The starting design was an antibody Fv modelled against a DUF1488 domain-containing protein from Gammaproteobacteria. It straddled a strand near the target's N-terminus, with the heavy chain reaching a neighbouring helix. All structures and outcomes here are model predictions, unverified by experiment. Numbering is sequential along each chain.

Target: MNNEYRGMSVSAIKELVKNTDKNIVAIAKPYCGSFLQGQGYILNIVDGDQVFIVASYRSNMKLYKRADALLNDAHDMGLTSVRFDFEPNEN

Starting design: VH: QVQLVQSGAEVKKPGSSVKVSCKASGYTFTSHIINWVRQAPGQGLEWMGWINPKIGYIYYNPKFKGRVTITADKSTSTAYMELSSLRSEDTAVYYCARFPTTPGKSYWGQGTTVTVSS VL: DIVMTQSPDSLAVSLGERATINCRSSQSLHNNPENNQLEWYQQKPGQPPKLLIYKISNRASGVPDRFSGSGSGTDFTLTISSLQAEDVAVYYCFHLGLEFDTFGGGTKVEIK

This is the structural model for those sequences.
Amino acid sequence: MNNEYRGMSVSAIKELVKNTDKNIVAIAKPYCGSFLQGQGYILNIVDGDQVFIVASYRSNMKLYKRADALLNDAHDMGLTSVRFDFEPNEN
Amino acid sequence: QVQLVQSGAEVKKPGSSVKVSCKASGYTFTSHIINWVRQAPGQGLEWMGWINPKIGYIYYNPKFKGRVTITADKSTSTAYMELSSLRSEDTAVYYCARFPTTPGKSYWGQGTTVTVSS
Amino acid sequence: DIVMTQSPDSLAVSLGERATINCRSSQSLHNNPENNQLEWYQQKPGQPPKLLIYKISNRASGVPDRFSGSGSGTDFTLTISSLQAEDVAVYYCFHLGLEFDTFGGGTKVEIK
């Protein structure tokens, strides 16, 4: 799938969720960061053909070390569900 | 048929401002990010910033931060780029663009020539 | 911020011969798997740019098979396997980032 990927803050995604009539699909994926970052999850917010990656102030991608931190952000955004995908990316 | 139609050419004096419009049709305006790109005569392409029209979320190229304002009007399906404190170096063709999604297509406006001359 | 550096600045190639254009990013594009949005654009005089390649190696709709993209990490290549007269243009690499986008300086391709 040829989606446009952009980073957006939790507060911006909260506004996106508020302003979208359709269900926003939220997908948590395993992510292996750099040697120093380690492993964790990234949170993708799918809005039609666009994918927004939850960003932090220090990075254009937020790496969640704990699932509860990810779920707290999802709840703050106004999401009603999050799907965890553990399948490897095709490319 | 997705179209991005830009406002006409402008001739401006140094120190003034220009506001270029980009009217979208053939798709839901709020469903895609709009980018602004410029090209000075004989020079390369230079990205200026993007806006998410659904929520007004904007990223600016730091080179232009403070002089460029990008906006969107959902009611008219139109994006705007305003560049202030114009200099002769701002003479360029200004493009709006919708970058690729499925099926790997991008859409560009026809370009707006802005000439800054004393 | 990512800088995209293209080489050469210009290239003269005989009709039917291979043209190779290089693009180097200042940072690895593989340090974020979702940030591999490396594109190639073609621009002819008086026209807006036209997408050729997205996500390093995928041809855009309607782009002839003679155009191919490759690379990884910091080094990327656009190849035109058999140059045609209609391929005379300026070619730009482009990184579509999560926040910021960056064009390379461009490579002018001419017929020798």

The target's Arg6 lay at the centre, salt-bridged to light-chain Asp101 and flanked by heavy-chain Ile33 and Trp50. Heavy-chain CDR-H2 covered the target's Met8 and helix, while light-chain CDR-L1 and CDR-L3 met its Tyr5 and Ile53.

The first variant was heavy-chain P100N/T102V, in CDR-H3. Pro100 had grazed the target's Glu4, and Thr102 had shared a backbone hydrogen bond with its Asn2. When binding was evaluated, the pair was predicted to hurt it badly. The model could not place the variant reliably, so the cause was unclear, though removing proline may have loosened the loop.

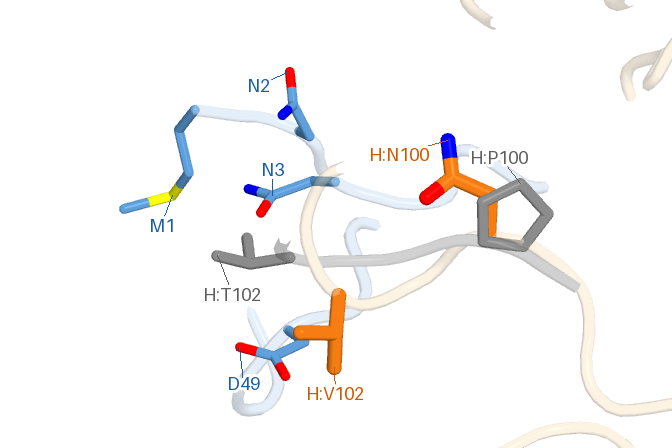
Heavy-chain P100N/T102V is overlaid on the earlier pose near target Met1, Asn2, Asn3 and Asp49, with old side chains gray, new ones orange and target residues blue. Each close-up shows one of several predicted models, with close polar atoms joined by dashes; a bond that most other predictions lack is treated as absent in the text.

Next came heavy-chain N52Y with light-chain N31L. In CDR-H2, Asn52 had brushed the target's Met8, Leu16 and Phe52; in CDR-L1, Asn31 had no steady partner. The predicted call was enhanced binding, making this the running best. Tyr52 hydrogen-bonded to the target's Asp47 and rested against its Gln50 and Phe52, while Leu31 found no lasting contact. A ring with a polar tip plausibly suited this mixed patch, although neither substitution was tested alone.

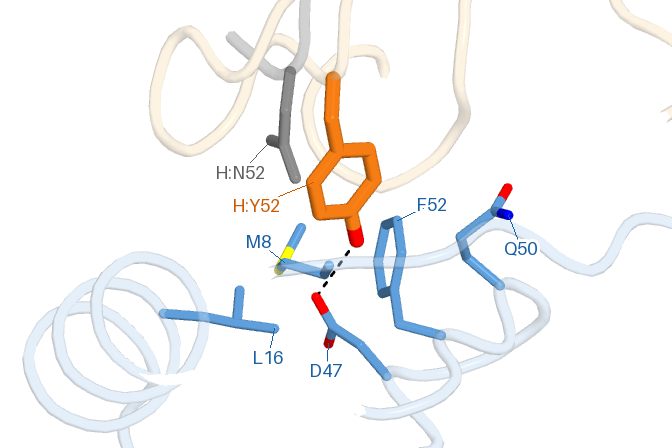
Heavy-chain N52Y is shown with target Met8, Leu16, Asp47, Gln50 and Phe52.

Heavy-chain F99A was then combined with light-chain N35Y/E99F. Heavy-chain Phe99 had skimmed the target's Glu4 and Arg6, light-chain Asn35 had hydrogen-bonded to its Tyr31, and Glu99 had leaned on its Asn60. Here predicted binding rose, and all three joined the running best. Heavy-chain Ala99 settled against Glu4. Light-chain Tyr35 filled a hydrophobic patch of target Tyr5, Tyr31, Ile42, Ile53 and Met61, and the new Phe99 covered target Gly7, Ala55, Ser59 and Asn60. The added burial probably outweighed a lost salt bridge between light-chain Glu34 and target Lys29.

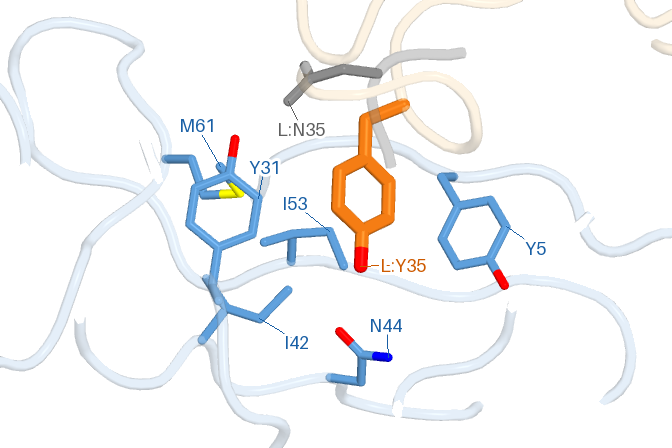
Light-chain N35Y is shown with target Tyr5, Tyr31, Ile42, Ile53 and Met61.

Light-chain L31F/F99M replaced a leucine at the fringe of the target's Tyr31 and Ser34, and the ring covering its Gly7 and Ala55. Evaluation predicted that this hurt binding, so the running best stood. Phe31 remained peripheral, and Met99 kept only the target's Gly7 and Ser59. A flexible chain seemed to cover this surface less well than a flat ring.

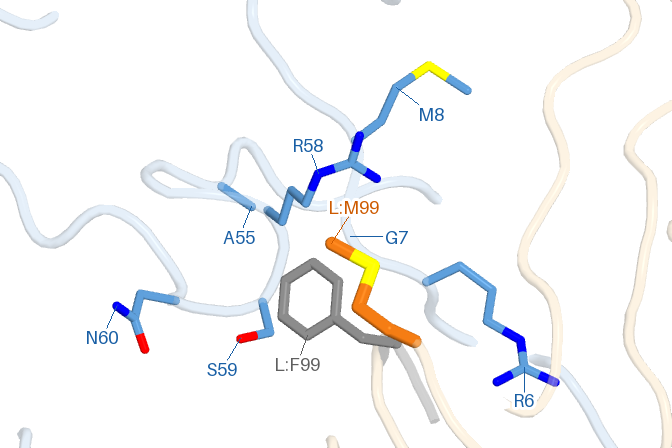
Light-chain F99M is shown with target Gly7, Ala55, Ser59 and Asn60.

Light-chain L96F/L98T altered CDR-L3, where Leu96 had grazed the target's Glu4 and Arg6, and Leu98 had nestled among its Tyr5, Arg6, Ile53 and Met61. The predicted call was sharply reduced binding. Phe96 lay against Arg6. Thr98 kept the backbone hydrogen bond to target Gly7 but traded the leucine's packing for a contact with Asn60, suggesting it was too small and polar for the site.

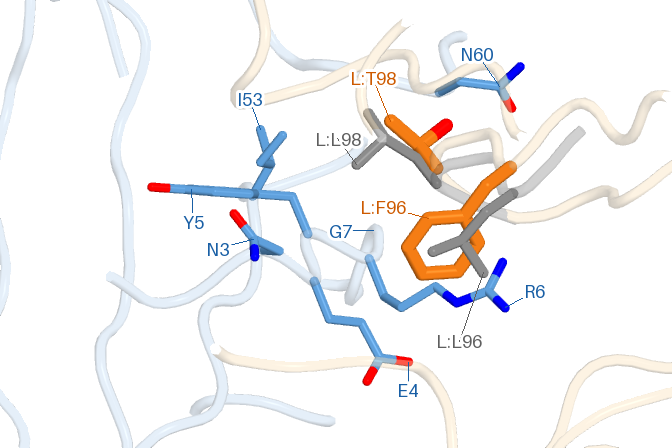
Light-chain L96F/L98T is shown with target Glu4, Tyr5, Arg6, Gly7, Ile53 and Asn60.

Heavy-chain I33K, in CDR-H1, came with light-chain L31Q/F99Y. Ile33 had rested on the target's Glu4 and Arg6, Leu31 had been marginal, and Phe99 had spanned target Gly7 to Asn60. Here predicted binding fell steeply. Lys33 formed a salt bridge with Glu4 but brought positive charge close to Arg6, a possible source of repulsion. Gln31 held no contact, and Tyr99 no longer reached Asn60.

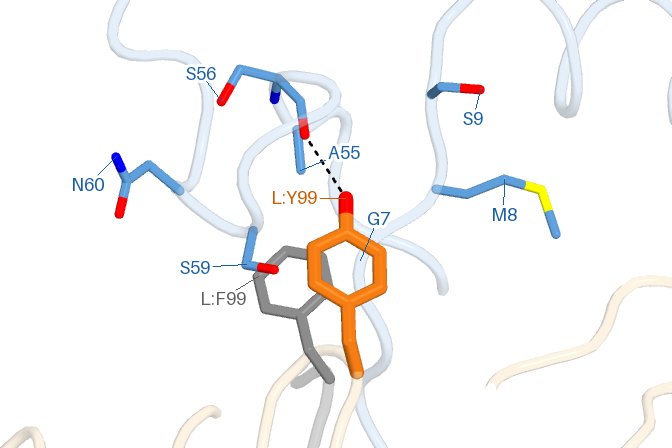
Light-chain F99Y is shown with target Gly7, Ala55, Ser59 and Asn60.

Light-chain F99Y, at the ring over target Gly7, was also paired with heavy-chain Y57I. Heavy-chain Tyr57 had covered the target's Met8 and Ala12 and hydrogen-bonded to its Ser9 backbone. On evaluation, the pair was expected to hurt binding. Ile57 kept only Ala12, whereas Tyr99 spread further and hydrogen-bonded to the Met8 backbone. Those gains apparently could not offset the losses around CDR-H2.

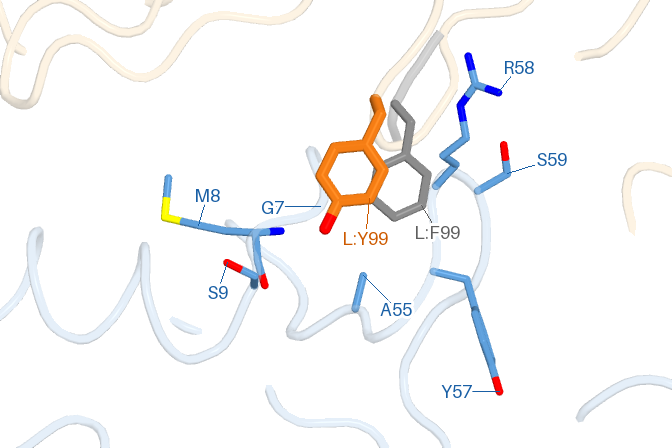
Light-chain F99Y is shown with target Gly7, Met8, Ala55, Tyr57, Arg58 and Ser59.

Heavy-chain Y52H was tried with light-chain L31I/F100Y. Tyr52 had bonded to the target's Asp47, Leu31 had brushed its Tyr31, and Phe100 had lain on its Ser59. The predicted call was reduced binding. His52 touched target Met8 and Phe52 but missed Asp47, probably for lack of reach. Ile31 had no partner, and Tyr100 only skimmed Ser59.

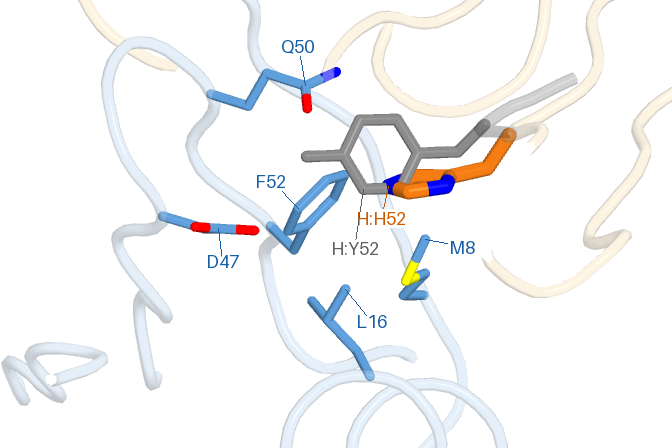
Heavy-chain Y52H is shown with target Met8, Asp47, Gln50 and Phe52.

Heavy-chain I55T accompanied light-chain N32S/F100P. Ile55 had sat among the target's Met8, Ala12, Glu15, Leu16 and Asn19; Asn32 had hydrogen-bonded to its Tyr31, and Phe100 had met its Ser59. Here modelled binding dropped greatly. The pose shifted, Thr55 retained only Leu16, Ser32 lost the hydrogen bond, and Pro100 lost contact. Any of these losses could have contributed.

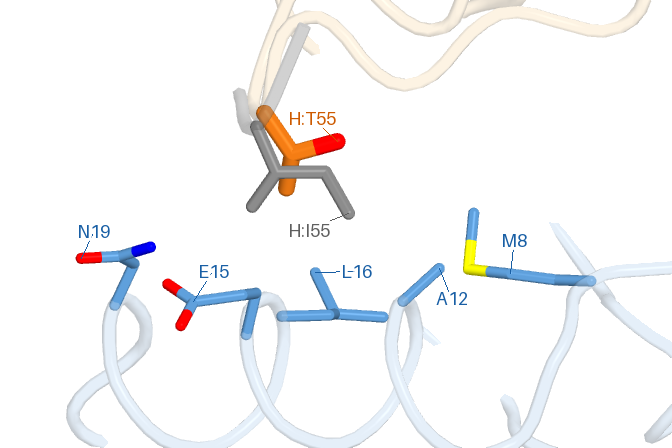
Heavy-chain I55T is shown with target Met8, Ala12, Glu15, Leu16 and Asn19.

Heavy-chain Y57A/T102V was combined with light-chain L96Y. Tyr57 had engaged the target's Met8, Ser9 and Ala12, while Thr102 lightly touched its Met1 and Leu96 its Glu4 and Arg6. The evaluation predicted severe harm to binding. Val102 met target Asn2 and Tyr96 stayed marginal, but Ala57 touched nothing. As with Y57I, losing the ring and its hydrogen bond was a likely cost.

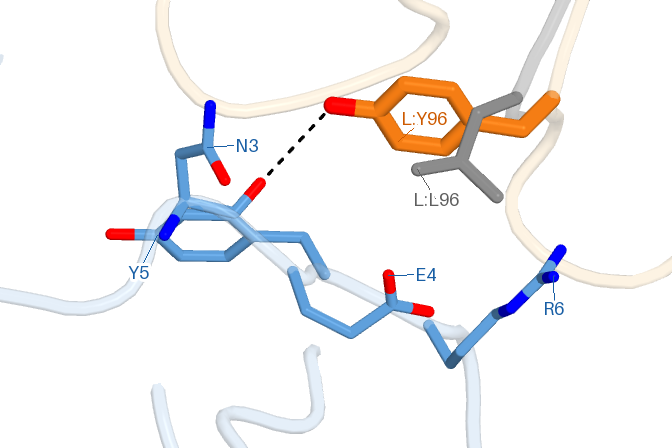
Light-chain L96Y is shown with target Asn3, Glu4, Tyr5 and Arg6.

Heavy-chain Y52L with light-chain Y35N replaced the tyrosines facing the target's Asp47 and its hydrophobic patch, respectively. The predicted call was greatly reduced binding. Leu52 kept only target Phe52, and Asn35 merely brushed target Tyr31 and Met61. Uncovering the patch while losing a hydrogen bond probably explained the drop.

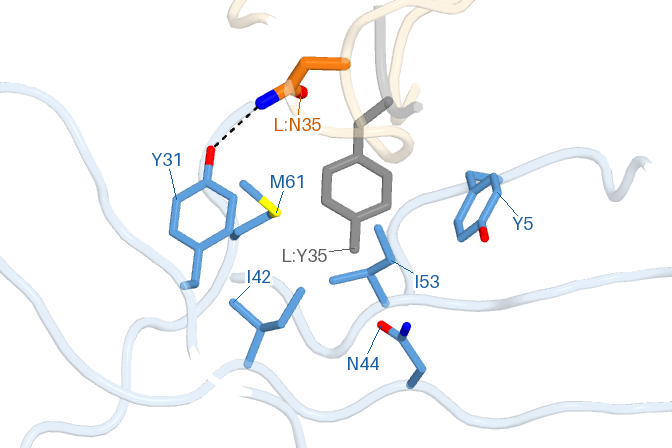
Light-chain Y35N is shown with target Tyr5, Tyr31, Ile42, Ile53 and Met61.

Heavy-chain I55L came with light-chain N32T/Y54E. Ile55 had lain along the target's helix, Asn32 had bonded to its Tyr31, and framework Tyr54 had grazed its Asn2. Here predicted binding was far lower. Glu54 gained a hydrogen bond to target Asn3, but Thr32 lost the one to Tyr31, and Leu55 kept only Leu16. Since leucine is similarly hydrophobic, isoleucine's shape may have mattered.

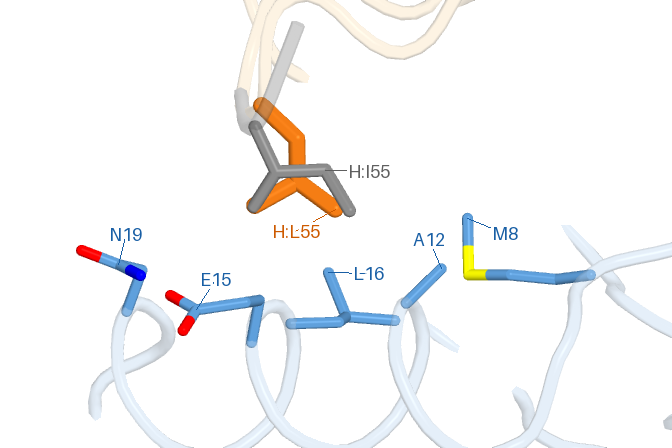
Heavy-chain I55L is shown with target Met8, Ala12, Glu15, Leu16 and Asn19.

Light-chain G97S/D101P changed two partners of the target's Arg6, which Gly97 had held through its backbone and Asp101 by a salt bridge. Evaluation indicated a large loss of predicted binding. Both interactions vanished. Proline offered no countercharge, and serine may have disfavored a backbone shape that glycine allowed.

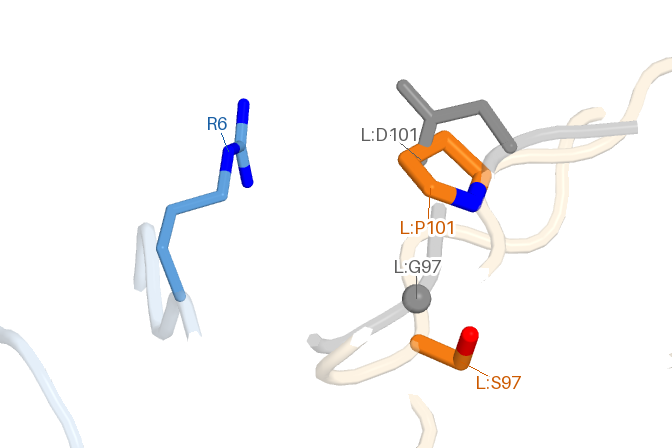
Light-chain G97S/D101P is shown with target Arg6.

Heavy-chain Y52N was paired with light-chain E34G. Tyr52 had engaged the target's Asp47, Gln50 and Phe52, and Glu34 had lain against its Tyr5. The predicted call was weaker binding. Asn52 packed only against target Met8, and Gly34 hardly reached Tyr5, so both smaller residues probably left surface uncovered.

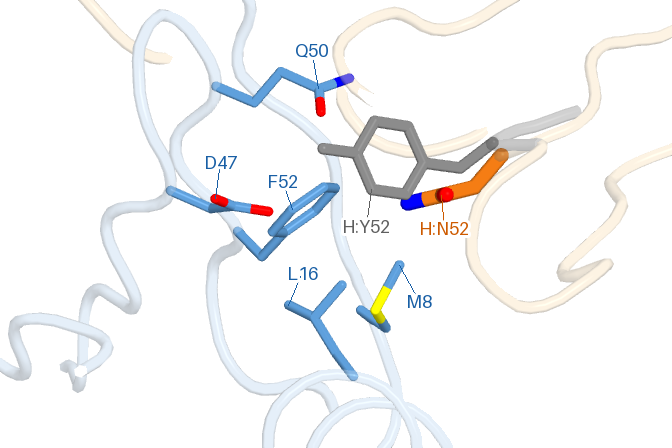
Heavy-chain Y52N is shown with target Met8, Asp47, Gln50 and Phe52.

Heavy-chain Y59S came with light-chain L98F. Tyr59 had skimmed the target's Gly7 and Ser59, and Leu98 had sat among its Tyr5, Arg6, Ile53 and Met61. Here predicted binding held about steady, and the running best was kept. Ser59 of the heavy chain made no contact. Phe98 preserved the leucine's contacts, though light-chain Tyr35 lost target Ile53 and Met61, suggesting that the two rings competed for space.

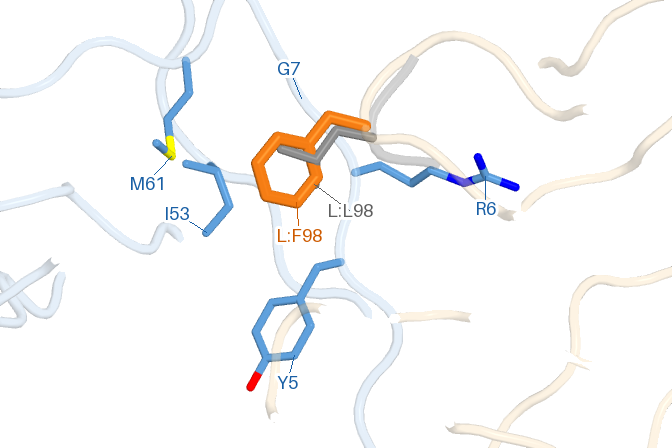
Light-chain L98F is shown with target Tyr5, Arg6, Gly7, Ile53 and Met61.

Heavy-chain Y52L/K54R/A99F replaced Tyr52 and Lys54, both bonded to the target's Asp47, and Ala99 beside its Glu4. On evaluation, this was predicted to hurt binding. Leu52 again lost Asp47, Arg54 kept the salt bridge but not the lysine's hydrogen bond to target Thr20, and Phe99 only grazed Glu4. Fewer polar contacts plausibly contributed.

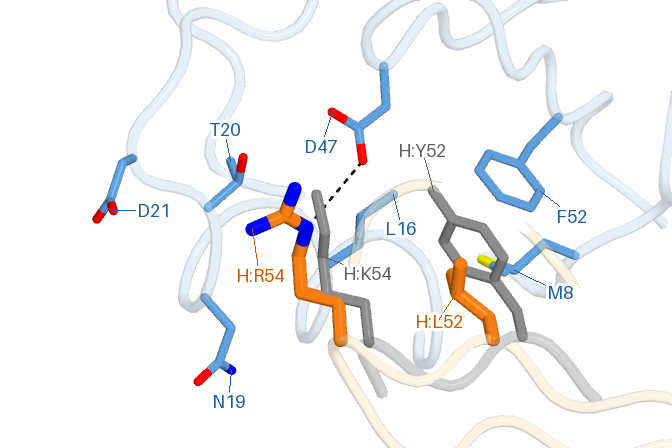
Heavy-chain Y52L/K54R is shown with target Leu16, Asn19, Thr20, Asp47 and Phe52.

The overall best was the third variant, carrying heavy-chain N52Y/F99A and light-chain N31L/N35Y/E99F. It had a confidently modelled interface and was predicted to bind far better than the start.

Final design: VH: QVQLVQSGAEVKKPGSSVKVSCKASGYTFTSHIINWVRQAPGQGLEWMGWIYPKIGYIYYNPKFKGRVTITADKSTSTAYMELSSLRSEDTAVYYCARAPTTPGKSYWGQGTTVTVSS VL: DIVMTQSPDSLAVSLGERATINCRSSQSLHLNPEYNQLEWYQQKPGQPPKLLIYKISNRASGVPDRFSGSGSGTDFTLTISSLQAEDVAVYYCFHLGLFFDTFGGGTKVEIK

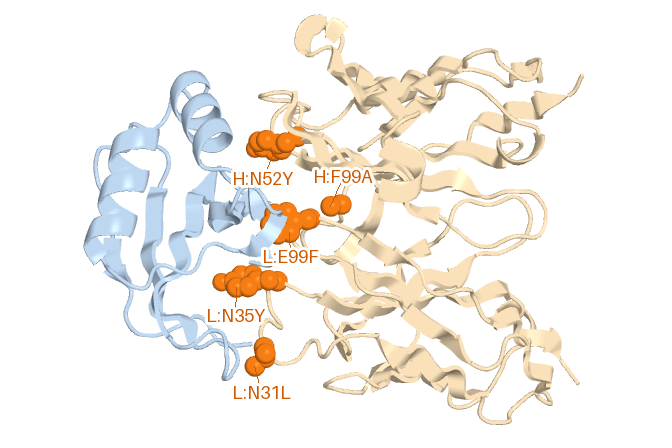
The final complex is shown with the target pale blue, the binder pale orange and side chains that differ from the start as orange spheres.

Because substitutions always came in groups, individual preferences remained inferences. On the light chain, the predictions favored Gly97 and acidic Asp101 for the target's Arg6, Tyr35 and a large hydrophobe at 98 for the patch around its Tyr5 and Ile53, Phe99 over its Gly7, and Asn32 for its Tyr31. On the heavy chain, they favored Tyr52 and Lys54 at the target's Asp47, Ile55 and Tyr57 along its Met8 and helix, and possibly a small residue at 99. They argued against positive charge beside the target's Arg6, small polar residues on the hydrophobic patch, and shortening the tyrosines that supplied both packing and a hydrogen bond.